# Side-chain recognition between a minibinder and a thioredoxin-like protein

The target is a thioredoxin-like fold domain-containing protein from Burkholderiales.

Target sequence: MTTSALAARPAATLPVPASLPEYARAATARGEPLVVMVTLAGCAFCEVVRGHYLEPMLQRGEVVAVQLDMRDRRTPVQDWQGRPSTGYELARAWRVRVAPTLLFLDERGRELAERLEGMGVADFYGPYLEQRLAQARAQLRSRR

Starting binder sequence: GDEEDERRFERMMREFQRFVDENVPDNPEARRQARQFRRIMRRVLDRLRERGLPMGELFEIMDAFARAFARVMLQ

All structures and effects on binding are computed predictions, not measurements.

## Trial 1: R7E, E15A, N27D

With R7E, E15A and N27D, predicted binding is stronger, and this variant becomes the current lead. In binder helix 1, Ala15 rests against target Phe124 as Glu15 did, while binder Ala70 gains contact with target Pro127. Binder positions 7 and 27 make no lasting contact. Removing an acid beside a hydrophobic ring, near target Asp123, plausibly helps, though that mutation is not tested alone.

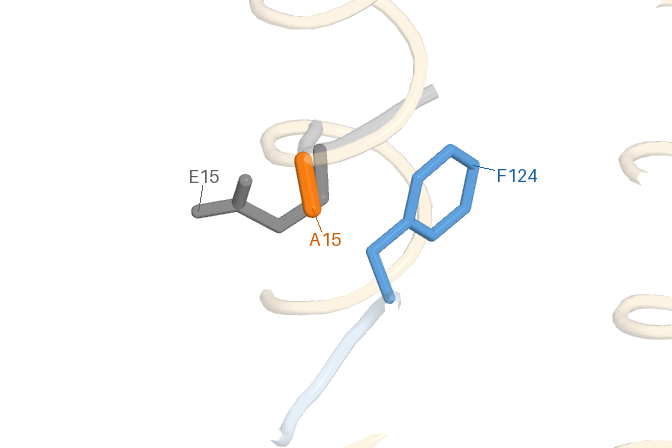
E15A beside target Phe124, with the old side chain gray, the new one orange and the target blue. Dashes in these pictures mark polar contacts in a single prediction; the text follows the consensus of the predictions, so the two can differ.

## Trial 2: A15E, M73Y

The pair A15E and M73Y scores below the current lead. Binder Glu15 still meets target Phe124, but binder Ala70 loses target Pro127. Position 73, in binder helix 3, stays off the target. The result fits a penalty for acid at position 15, although the tyrosine could act indirectly.

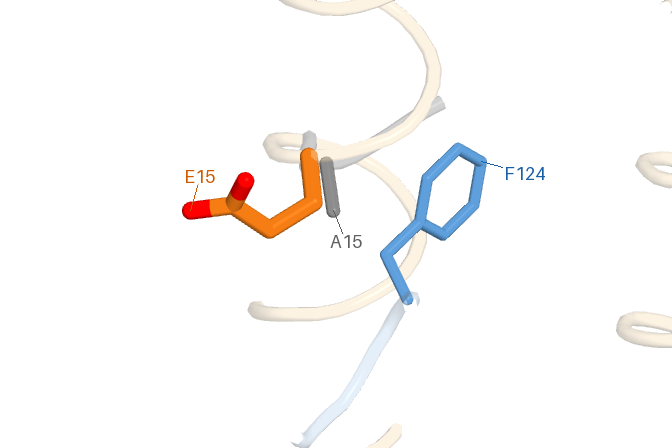
A15E next to target Phe124.

## Trial 3: N23Y, A70Y

N23Y with A70Y is predicted to be strongly deleterious. In the current lead, binder Asn23 touches target Gln131, and binder Ala70 sits against target Pro127 and Glu130. The variant cannot be placed reliably, so its contacts are unknown. A tyrosine ring may be too large for the alanine's space.

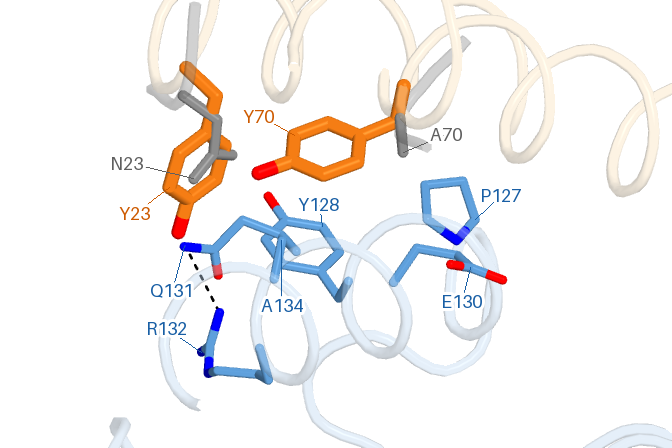
A70Y and N23Y among target Pro127, Tyr128, Glu130 and Gln131.

## Trial 4: A70L, L74Y

Predicted binding is much weaker with A70L and L74Y. Binder Leu70 keeps target Glu130 but trades Pro127 for Gln131. Binder Tyr74 hydrogen-bonds to target Gln131, where leucine had packed, and reaches Ala134, Gln135 and Ala138. Meanwhile, binder Asp63 and Arg67 both lose target Tyr53. Extra bulk at the end of helix 3 may shift it away from that tyrosine.

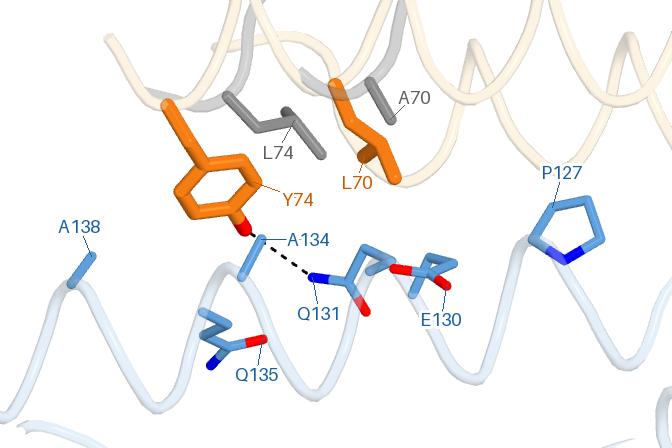
L74Y and A70L near target Pro127, Glu130, Gln131 and Ala134, with the old binder laid onto the new pose.

## Trial 5: M12R, D63E, A66S

Carrying M12R, D63E and A66S, the design is less likely to bind, by the model. Binder Met12 only grazed the target, whereas Arg12 forms a salt bridge with target Asp123. Binder Glu63 keeps the hydrogen bond to target Tyr53, and binder Ser66 stays against target Phe124 and Pro127, but binder Arg67 loses its packing against target Glu130. A hydroxyl on a nonpolar surface may cost more than the added salt bridge returns.

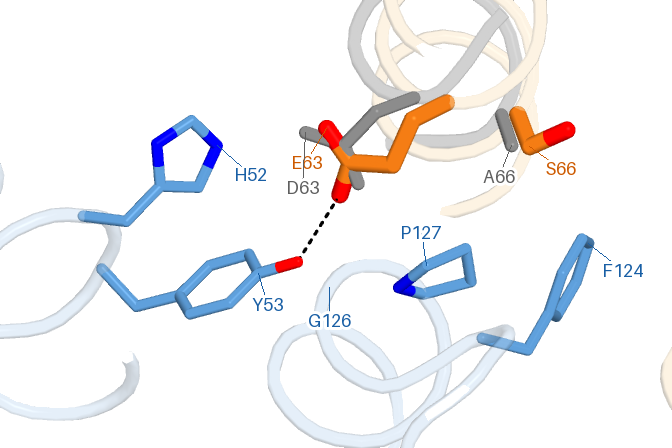
D63E and A66S with target His52, Tyr53, Phe124 and Pro127.

## Trial 6: E7R, A15N, Q17R

Together, E7R, A15N and Q17R are predicted to be neutral, and the current lead stands. Binder Asn15 contacts target Phe124 as alanine did, while binder positions 7 and 17 have no stable partner. Position 15 apparently tolerates a modest, uncharged polar group.

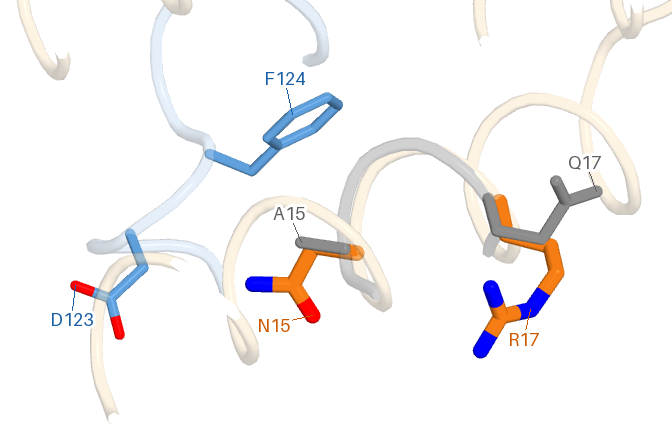
A15N and Q17R with target Asp123 and Phe124.

## Trial 7: D63K, A66E, L74V

The combination D63K, A66E and L74V scores far below the current lead, and no dependable complex emerges. It reverses the charge facing target Tyr53, introduces an acid where alanine met target Phe124 and Pro127, and shortens the side chain touching target Gln131. Any of these could contribute.

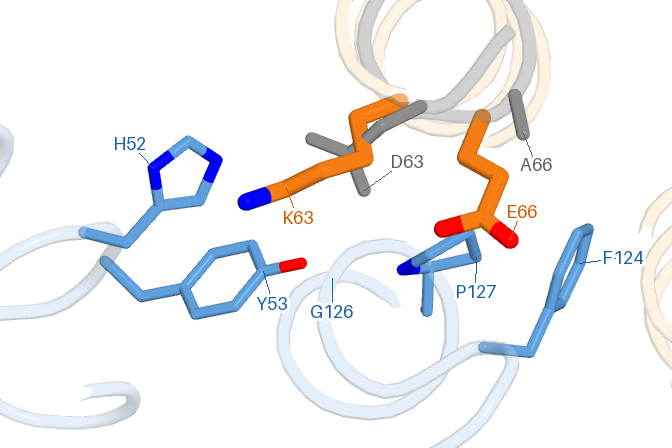
D63K and A66E laid onto the earlier design's pose, near target Tyr53, Phe124 and Pro127.

## Trial 8: A15W, F19Y, E22S

A15W, F19Y and E22S make predicted binding much weaker, leaving the binder's placement uncertain. In the current lead, binder Phe19 lies among target Phe124, Pro127, Tyr128 and Gln131, and binder Glu22 hydrogen-bonds to that tyrosine. A buried hydroxyl at 19, insufficient reach at 22 and crowding at 15 are all possible causes.

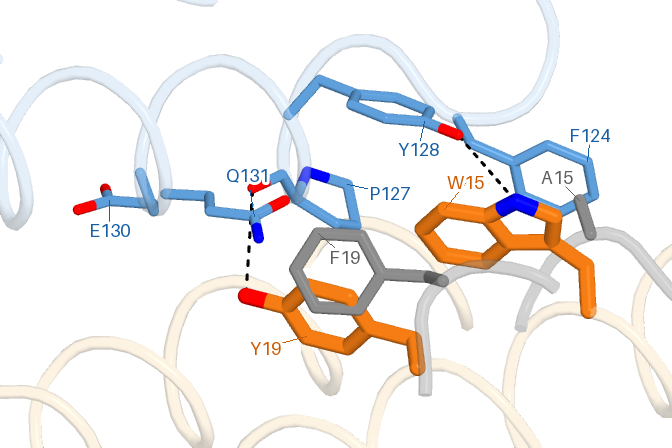
F19Y and A15W beside target Phe124, Pro127, Tyr128 and Gln131.

## Trial 9: F19Y, D63R

By the model, the F19Y and D63R variant is far less likely to bind. It has no trustworthy pose to explain why. Binder Tyr19 adds polarity at a largely hydrophobic site, while binder Arg63 cannot accept a side-chain hydrogen bond from target Tyr53 as aspartate can.

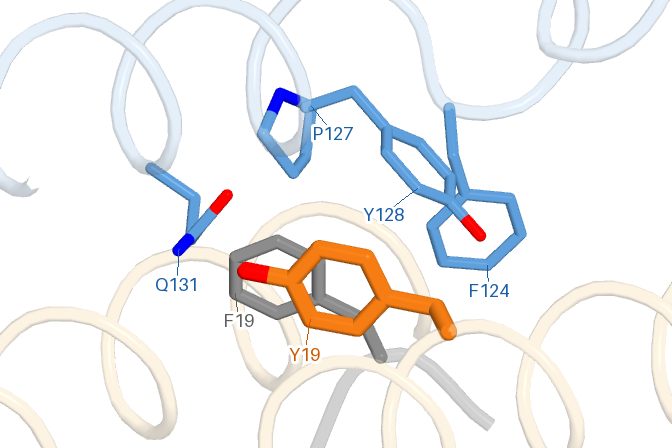
F19Y among target Phe124, Pro127, Tyr128 and Gln131.

## Trial 10: F19Y, D63V, R67Y

F19Y, D63V and R67Y are jointly predicted to be strongly deleterious. Binder Tyr19 retains target Pro127 and Tyr128 but loses Phe124 and Gln131. Binder Val63 leaves target Tyr53 for Phe124 and Pro127. Binder Tyr67 lacks arginine's salt bridge to target Glu130, and the bridge from binder Arg11 to target Asp123 also disappears. The binder seems to slide when its polar anchors are removed.

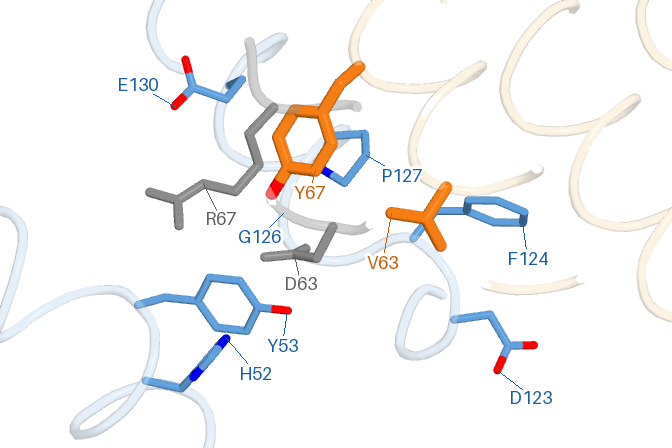
R67Y and D63V with target Tyr53, Phe124, Pro127 and Glu130.

## Trial 11: F16W, A66F, A70F

With F16W, A66F and A70F, the design scores far below the current lead. All three mutations enlarge side chains that lay against target Phe124 or Pro127, and the model finds no convincing arrangement. The new rings probably keep the helices from approaching closely.

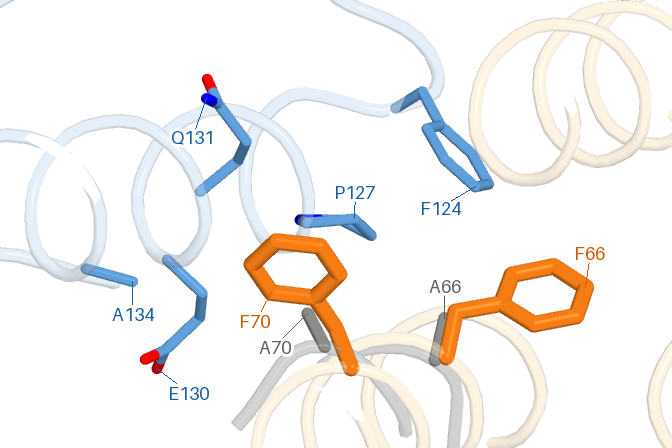
A70F and A66F near target Phe124, Pro127 and Glu130.

## Trial 12: L45F, M55S, F65L

L45F, M55S and F65L are predicted to be beneficial and join the current lead. None of these positions, in binder helices 2 and 3, steadily touches the target before or after. Elsewhere, binder Arg11, Met12 and Glu60 gain packing against target Asp123, Phe124 and His52, respectively, while binder Arg67 loses target Pro127. Repacking within the binder may adjust how its helices are presented.

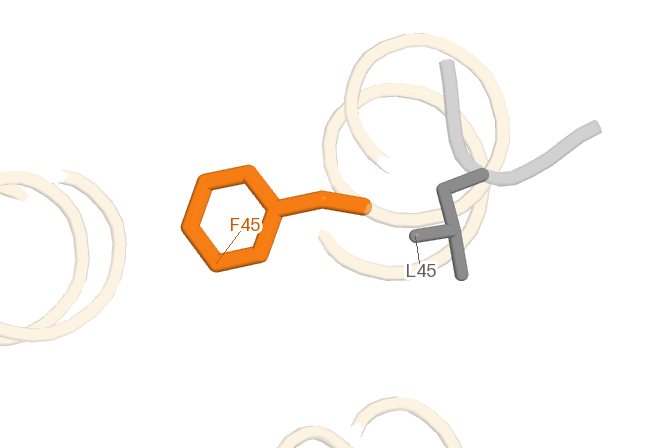
L45F, with no target residue near enough to draw.

## Trial 13: A15D, S55F

Predicted binding becomes much weaker with A15D and S55F. Binder Asp15 still touches target Phe124 but brings negative charge close to target Asp123. Binder Phe55 stays off the target, and binder Arg11 and Glu60 lose their recently gained packing. Repulsion would fit the earlier results with glutamate at 15, though position 55 may also matter.

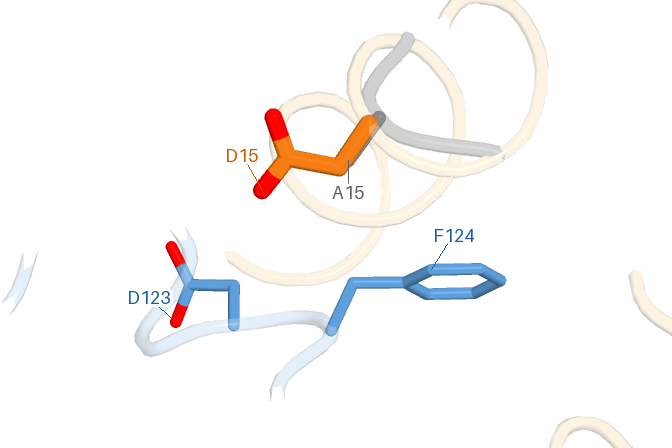
A15D beside target Asp123 and Phe124.

## Trial 14: V24F, A70V

The V24F and A70V variant scores above the current lead and replaces it. Binder loop position 24 has no lasting target contact either way. Binder Val70 rests on target Pro127 as alanine did, and that proline regains binder Arg67 while losing binder Phe19 and Ala66. Binder Asp63 also loses a hydrogen bond to target His52. Valine may fill its space more snugly, but the contacts do not clearly explain the gain.

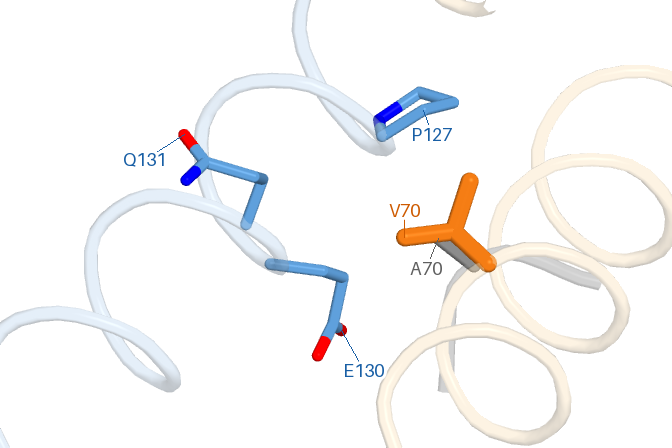
A70V with target Pro127, Glu130 and Gln131.

## Trial 15: F16W, E60Q

F16W plus E60Q leaves the design far less likely to bind, by the model. Binder Trp16 and Gln60 keep their respective target partners, Phe124 and His52, while binder Ala15 loses target Asp123. Such small changes hardly account for the drop, which could reflect the larger ring or the missing charge.

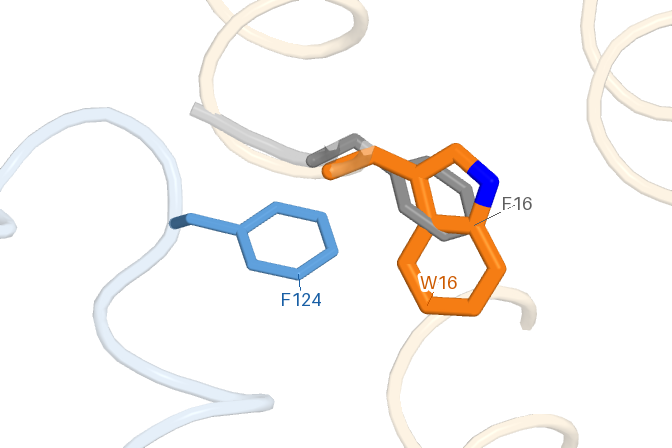
F16W next to target Phe124.

## Trial 16: F19I, A66E

F19I with A66E is predicted to be strongly deleterious, and the variant has no reliable pose. Binder Phe19 and Ala66 both bordered target Phe124. Removing an aromatic face and adding a carboxylate likely spoils that nonpolar enclosure.

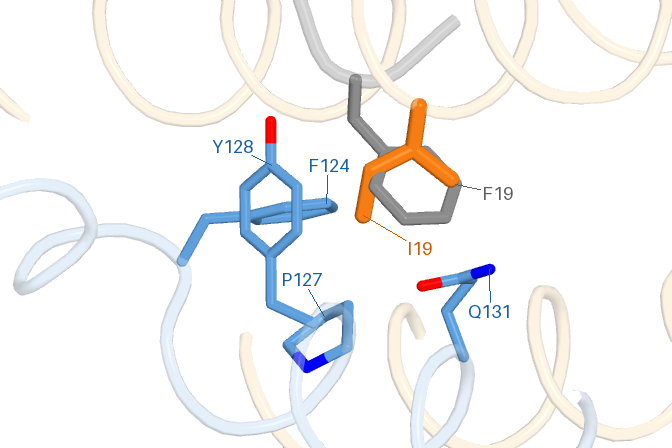
F19I among target Phe124, Pro127, Tyr128 and Gln131.

## What this target wants from a binder

The best design comes from trial 14 and carries R7E, E15A, V24F, N27D, L45F, M55S, F65L and A70V. It scores far above the start, with a confidently predicted interface.

Final binder sequence: GDEEDEERFERMMRAFQRFVDENFPDDPEARRQARQFRRIMRRVFDRLRERGLPSGELFEIMDALARAFVRVMLQ

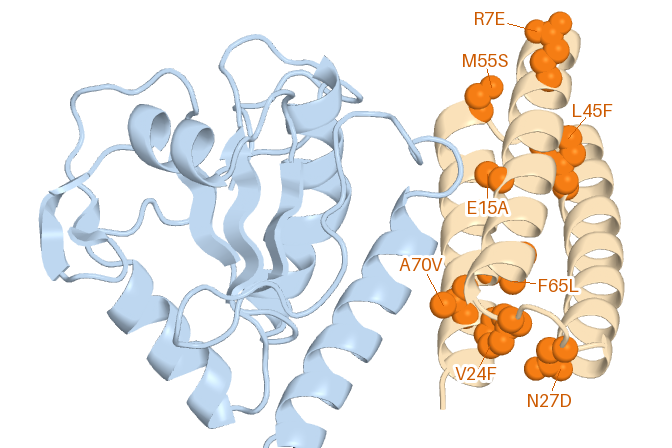
The final complex, with the target pale blue, the binder pale orange and side chains differing from the start as orange spheres.

The predictions favor a nonpolar cradle for target Phe124, built from binder Met12, Ala15, Phe16, Phe19 and Ala66. Binder Phe19 also reaches target Tyr128 and Gln131, while binder Val70 and Leu74 cover target Pro127 and Gln131, respectively.

Around this center, they favor complementary polar groups. Binder Arg11 pairs with target Asp123, and binder Arg67 and Arg71 with target Glu130. The binder acids Glu22 and Asp63 hydrogen-bond to target Tyr128 and Tyr53, respectively, and binder Glu60 rests against target His52.

On the binder, the predictions argue against acids at 15 or 66, side chains larger than valine at 70, replacing either Phe16 or Phe19, and losing the acid at 63. Mutations away from the interface also merit exploration. Because every trial combines mutations, each single-position preference remains an inference.